The target is a PadR-family transcriptional regulator from Exiguobacterium, or possibly one domain of it.

Target sequence: MPRNDTIELGELTDSMFYILLALTEPRHGYLIMQFVEELTAGRMQIGPASMYTIIKKLVAAGLIHPLDGDGKKKSYLITDAGRDLLRDDVKRRQAIVEDARFILEGEGHV

The site spans a helix carrying Tyr30, Met33 and Glu37, another running from Pro48 to Lys56, and nearby loops holding His28 and Lys72 to Lys74. A 71-residue minibinder faces it with its first and third helices.

Starting binder: SNPNVTEEQIQDMRELVDFLESQVEDARPKVSRAKYREMRSKLRQLRRFIRERDAAEHSRVSKELWKLLKQ

Here is the predicted structure of the unmutated complex.
């Protein structure tokens, strides 16, 4: 993987974005998968290794935290920092779409 | 042993199995006894593939277990 983490740059990969959206309410890992698949009508499917790796990265970055359990049952919840980053990333994505629409639809800029 | 499987990969495989086991136990009250037994069987297979250093089968069975959890 590239050494340049997108979280350090204030950007979310699509998988991280949807996982954070799912974790605006407490969820276990497999319920995150179900939520994301339903929300995206099957466009986003997150495998078990990817889910674990992303959860681990998001916890380490302070964007989600595990909720209390006996270590065998874990749910997660977004932190305030995670909510802020999610909101900023929505703005970043909106700006990207607007730039593309300007070029693709604004070709009458004569 | 498989010389293409590193000790870091083996540790990653162990951590994934621990994660999957936690998900299976969370799902236990929500799934049938037959499905739970199938999930436990896949966890046993995953532990065997760690001992055998078989990353390909570990990955395949991990995905099968994940799919069962989705249902």
């Amino acid at each position: 993987m590239p050494r340049n983490d997108t979280i350090e740059l204030g950007e979310l990969t699509d998988s991280m974005f949807y996982i954070l959206l799912a974790l605006t309410e407490p969820r276990h890992g497999y319920l995150i998968m179900q939520f994301v698949e339903e929300l995206t009508a099957g466009r986003m499917q997150i495998g078990p290794a990817s889910m674990y790796t992303i959860i681990k990265k998001l916890v380490a970055a302070g964007l989600i935290h595990p909720l209390d359990g006996d270590g065998k049952k874990k749910s997660y919840l977004i932190t305030d920092a995670g909510r802020d980053l999610l909101r900023d990333d929505v703005k970043r994505r909106q700006a990207i779409v607007e730039d593309a629409r300007f070029i693709l639809e604004g070709e009458g800029h004569v | 042993s498989n010389p293409n499987v590193t000790e870091e990969q083996i540790q990653d495989m162990r951590e994934l199995v621990d994660f999957l086991e936690s998900q299976v136990e969370d799902a236990r009250p929500k799934v049938s006894r037959a499905k739970y037994r199938e999930m436990r069987s896949k966890l046993r297979q995953l532990r065997r593939f760690i001992r055998e250093r078989d990353a390909a089968e570990h990955s395949r069975v991990s995905k099968e277990l994940w799919k069962l959890l989705k249902q």

All structures and changes in binding described here are computed predictions, not measurements.

## Design 1

Binder aspartate 26 goes to leucine and tryptophan 66 to lysine. Asp26 hydrogen-bonds to target His28 and Tyr30; Trp66 lies against Tyr30, Met33, Gly47, Pro48 and Met51 and hydrogen-bonds to the Ile46 backbone. The pair is predicted to destabilize the complex greatly, leaving no reliable pose. Losing the broad indole ring is a plausible cause, though neither edit is isolated.

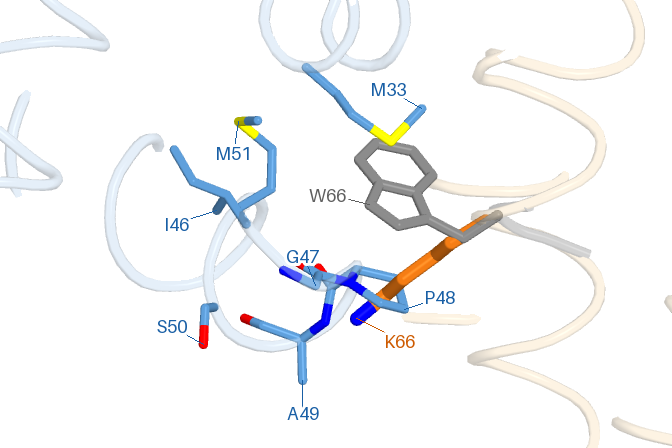
Tryptophan 66 to lysine, overlaid on the earlier pose near target Met33, Pro48 and Met51, with the old side chain gray, the new orange and target residues blue. Each close-up shows one of several predicted models, with close polar atoms joined by dashes; the text follows the consensus of the predictions, so the two can differ.

## Design 2

Binder serine 62, which grazes target Pro48, becomes threonine. The predicted effect is strongly negative. The binder's placement becomes uncertain, which so faint a contact does not explain.

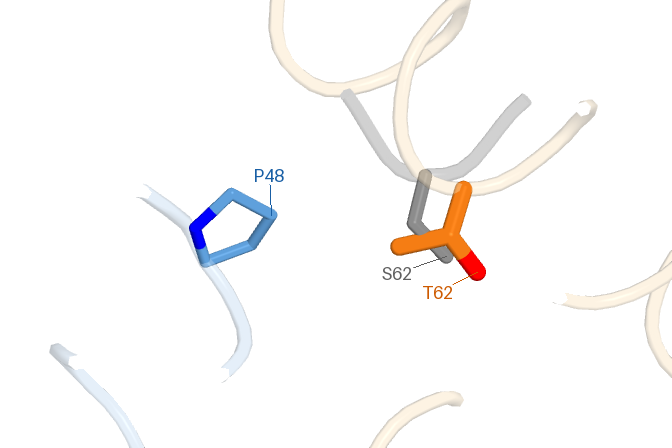
Serine 62 to threonine beside target Pro48.

## Design 3

The edit is phenylalanine 19 to tyrosine, where the binder rests against target Met51, Tyr52 and Ile55. It comes out far behind in the prediction, without a dependable pose. The added hydroxyl probably fits poorly among these largely nonpolar neighbors.

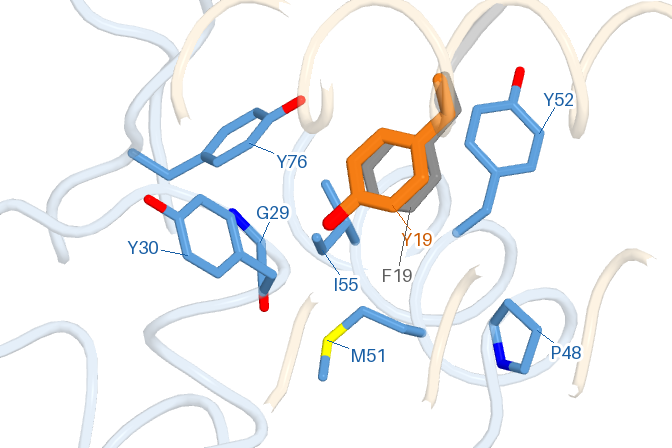
Phenylalanine 19 to tyrosine, overlaid on the earlier pose near target Met51, Tyr52 and Ile55.

## Design 4

Binder leucine 16, covering target Pro48 and Ala49, changes to asparagine. This is expected to hurt badly. No clear arrangement emerges, perhaps because a polar amide replaces leucine's close hydrophobic fit.

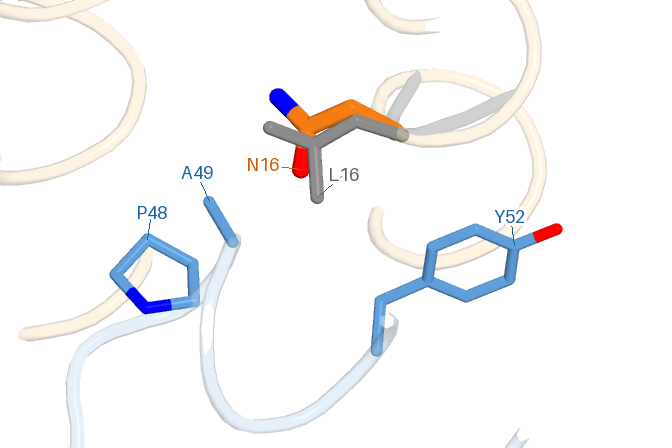
Leucine 16 to asparagine, overlaid on the earlier pose near target Pro48 and Ala49.

## Design 5

Binder leucine 20 only brushes target Pro48, and here becomes histidine. The predicted effect is large and negative. The pose is unresolved; leucine may support the binder's own fold, since its target contact explains little.

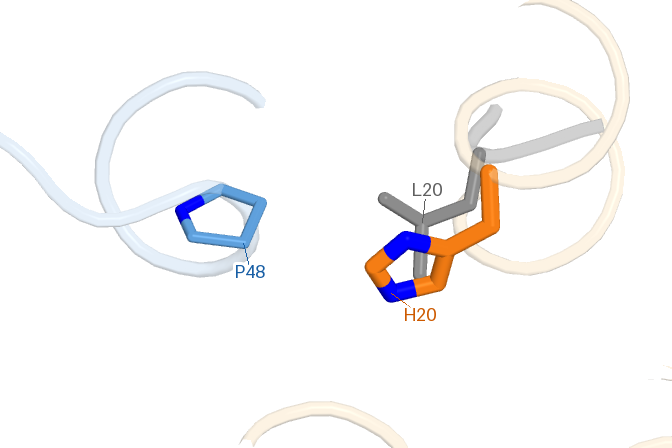
Leucine 20 to histidine beside target Pro48.

## Design 6

The binder takes leucine 16 to glutamate and phenylalanine 19 to leucine. The old residues cover target Pro48 and Ala49, and Met51, Tyr52 and Ile55, respectively. The design falls far behind in the prediction and has no trustworthy pose. Either the charge on a nonpolar patch or the missing ring could be responsible.

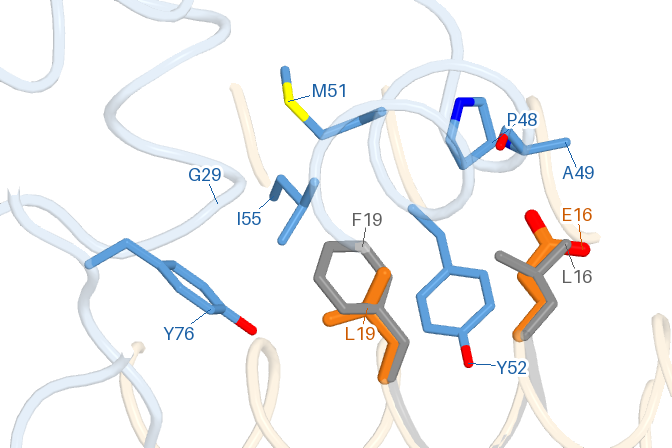
Leucine 16 to glutamate and phenylalanine 19 to leucine, overlaid on the earlier pose near target Pro48, Ala49 and Tyr52.

## Design 7

Binder serine 22, just reaching target Lys72, goes to glutamate, and valine 61, with no lasting target contact, to threonine. Together they are predicted to stabilize the complex, and both enter the running best. Glu22 brushes Lys74, Thr61 stays off the target, and binder Lys30 loses its hydrogen bond to Tyr30. An acid may suit the lysine-rich loop, but the credit cannot be divided.

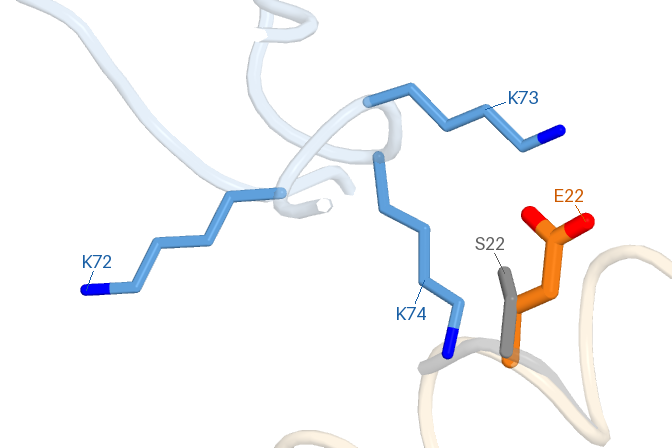
Serine 22 to glutamate near target Lys72, Lys73 and Lys74.

## Design 8

The binder edits are glutamate 15 to aspartate and glutamate 25 to lysine. Glu15 lies against target Tyr52, hydrogen-bonds to it and forms a salt bridge with Lys56; Glu25 has no consistent target contact. The pair is expected to hurt considerably. Asp15 retains only the packing, and Lys25 makes no stable contact, while binder Lys30 regains its bond to Tyr30. Lost polar contacts or added positive charge could be responsible.

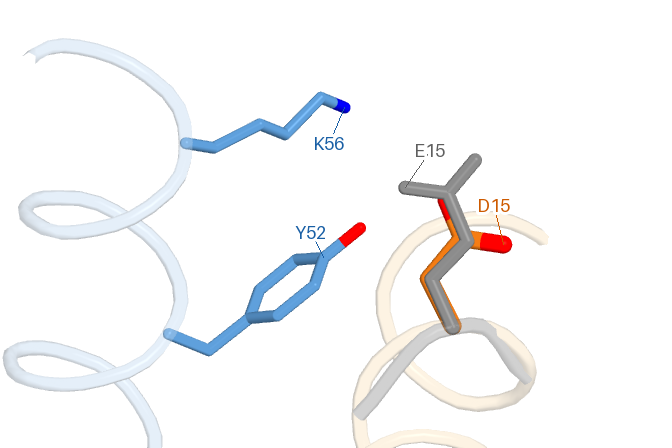
Glutamate 15 to aspartate near target Tyr52 and Lys56.

## Design 9

Binder alanine 27 and serine 62 both become leucine. Ala27 sits against target Tyr30, and Ser62 skims Pro48. A large destabilization of the complex is predicted, with no credible pose. Either position may lack room for a bigger side chain.

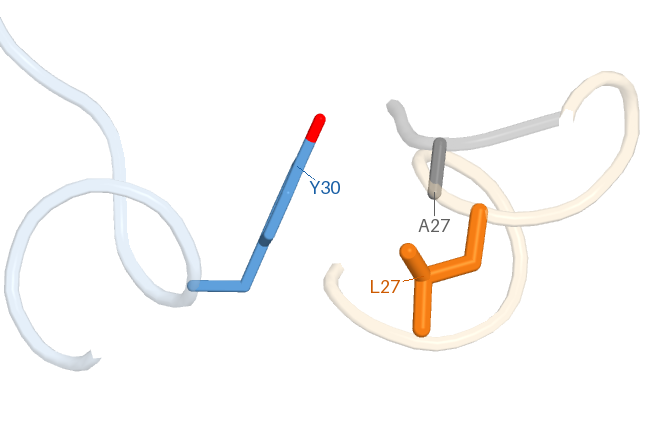
Alanine 27 to leucine beside target Tyr30.

## Design 10

Binder phenylalanine 19, against target Met51, Tyr52 and Ile55, goes to leucine, and glutamate 22, grazing Lys74, to arginine. The predicted effect is strongly negative, and the pose is uncertain. Leucine offers less surface and arginine may repel the lysine loop, but their effects are not separated.

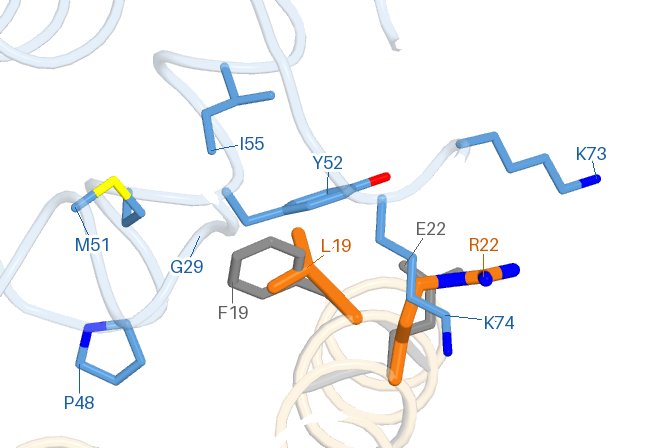
Phenylalanine 19 to leucine and glutamate 22 to arginine, overlaid on the earlier pose near target Met51, Tyr52 and Lys74.

## Design 11

The edit is aspartate 26 to alanine. In the running best, this binder residue touches and hydrogen-bonds to target His28. The design comes out ahead in the prediction and becomes the running best. Ala26 still meets His28, without the bond. Alanine favors helices and avoids the cost of stripping water from a carboxylate, which may outweigh that loss.

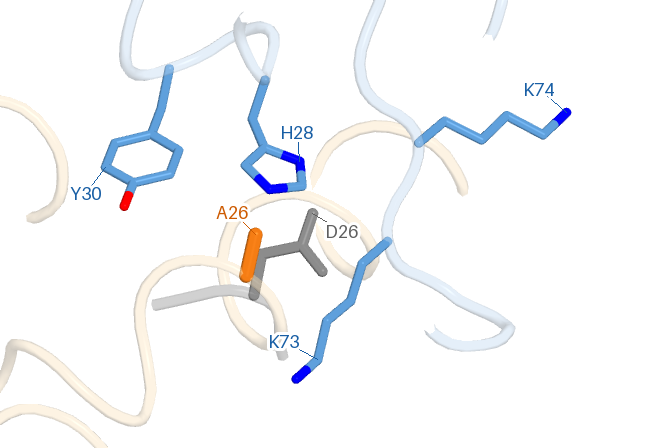
Aspartate 26 to alanine near target His28 and Tyr30.

## Design 12

Binder glutamate 15, bonded to target Tyr52 and Lys56, goes to aspartate alone. The prediction is about level, and the running best stays. Asp15 still touches Tyr52 but loses the hydrogen bond and salt bridge, so these seem dispensable. That points toward Lys25 in design 8, although the background differs.

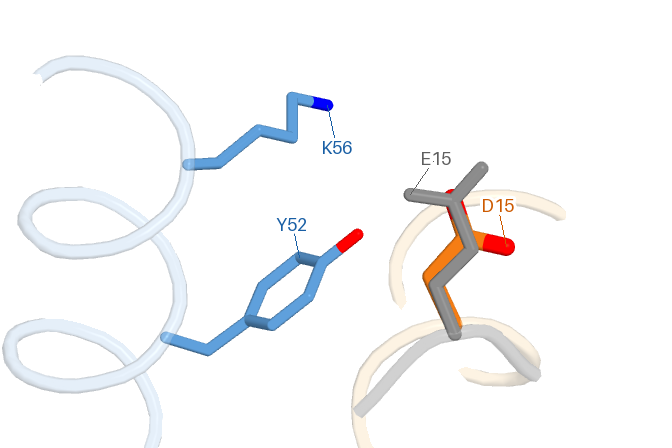
Glutamate 15 to aspartate beside target Tyr52 and Lys56.

## Design 13

Binder leucine 16, over target Pro48 and Ala49, becomes tyrosine. This is predicted to destabilize the complex severely, and no firm pose results. With asparagine also disfavored, the spot seems to need both leucine's size and its nonpolar character.

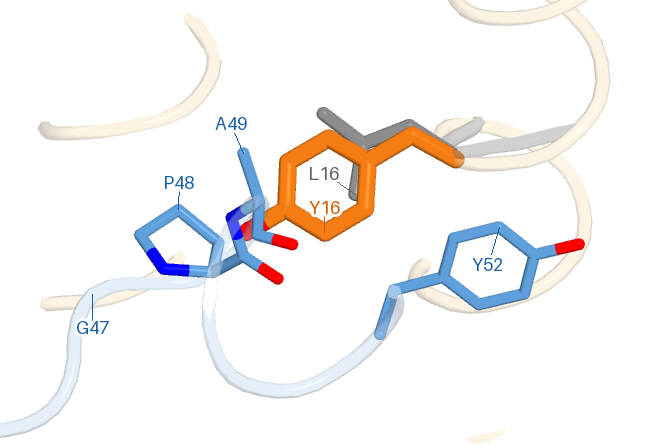
Leucine 16 to tyrosine, overlaid on the earlier pose near target Pro48 and Ala49.

## Design 14

The binder takes aspartate 12 to glutamate and glutamine 23 to asparagine. Asp12 has no regular target contact; Gln23 nestles against target Gly29 and Tyr30 and hydrogen-bonds to their backbone. The pair is expected to help, and both edits join the running best. Asn23 keeps the same interactions and Glu12 remains off the target, so the contacts do not explain the gain.

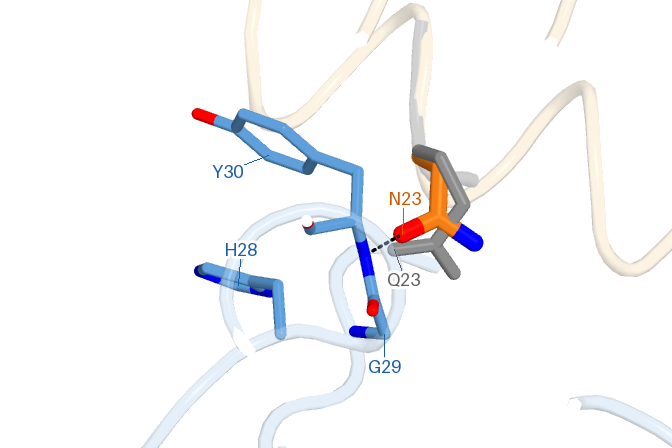
Glutamine 23 to asparagine near target Gly29 and Tyr30.

## Design 15

Binder phenylalanine 19 goes to tyrosine and asparagine 23 to glutamate. Phe19 now meets target Gly29 as well as Met51, Tyr52 and Ile55, while Asn23 bonds to the Gly29 and Tyr30 backbone. The design comes out far behind in the prediction. Tyr19 only skims His28, Gly29 and Tyr30, Glu23 merely grazes Tyr30, and binder Glu22 no longer rests against Lys74. Tyrosine alone was disfavored in design 3, so glutamate's share is unclear.

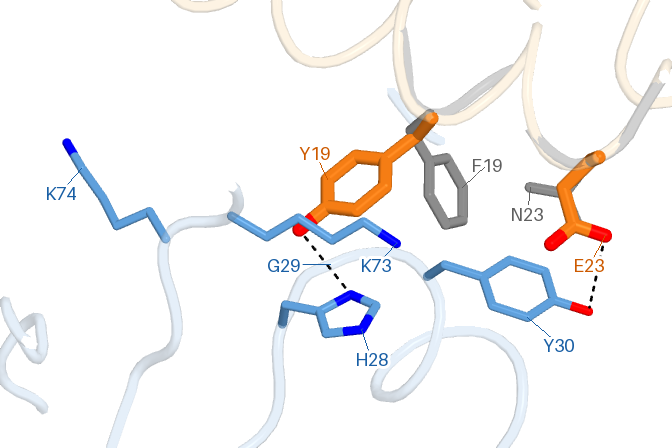
Phenylalanine 19 to tyrosine and asparagine 23 to glutamate near target His28, Gly29 and Tyr30, with the old binder overlaid on the new pose.

## Design 16

Binder glutamate 25, grazing target Lys73, becomes serine, and lysine 30, brushing Tyr30 and Leu31, becomes isoleucine. The predicted effect is roughly neutral, and neither edit is kept. Ser25 settles against Lys73 and Ile30 lightly touches Tyr30, suggesting some latitude at these edge positions.

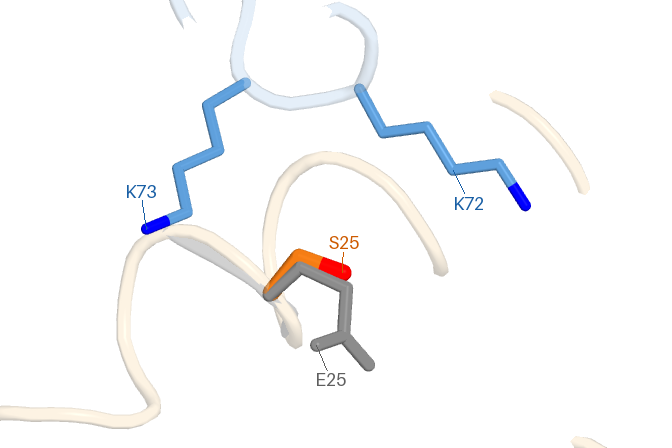
Glutamate 25 to serine near target Lys72 and Lys73.

## The resulting binder

The best overall is design 14, carrying Glu12, Glu22, Asn23, Ala26 and Thr61. It comes out far ahead of the start in the prediction, with a confidently modelled interface.

Final binder: SNPNVTEEQIQEMRELVDFLEENVEAARPKVSRAKYREMRSKLRQLRRFIRERDAAEHSRTSKELWKLLKQ

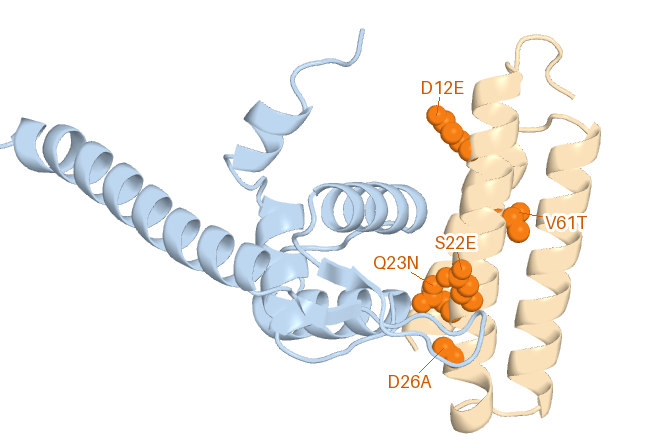
The final complex, with the target pale blue, the binder pale orange and side chains that differ from the start as orange spheres.

## What the target wants

The predictions favor a nonpolar center: binder Leu16 over target Pro48 and Ala49, Phe19 against Met51, Tyr52 and Ile55, and probably Trp66 between Tyr30, Met33 and Pro48. Beside it, they favor an amide at binder position 23 for the Gly29 and Tyr30 backbone, and alanine over aspartate at 26. Binder Glu22 meets target Lys72 and Lys74, though its benefit is not isolated. Binder Leu69 against Tyr30 and the Lys70 salt bridge to Glu37 are present but untested, while position 15 tolerates a shorter acid.

They disfavor asparagine or tyrosine at binder position 16, tyrosine at 19, histidine at 20 and threonine at 62. On the weaker evidence of paired edits, they also discourage leucine at 19, bulk at 27 and positive charge at 22 or 25.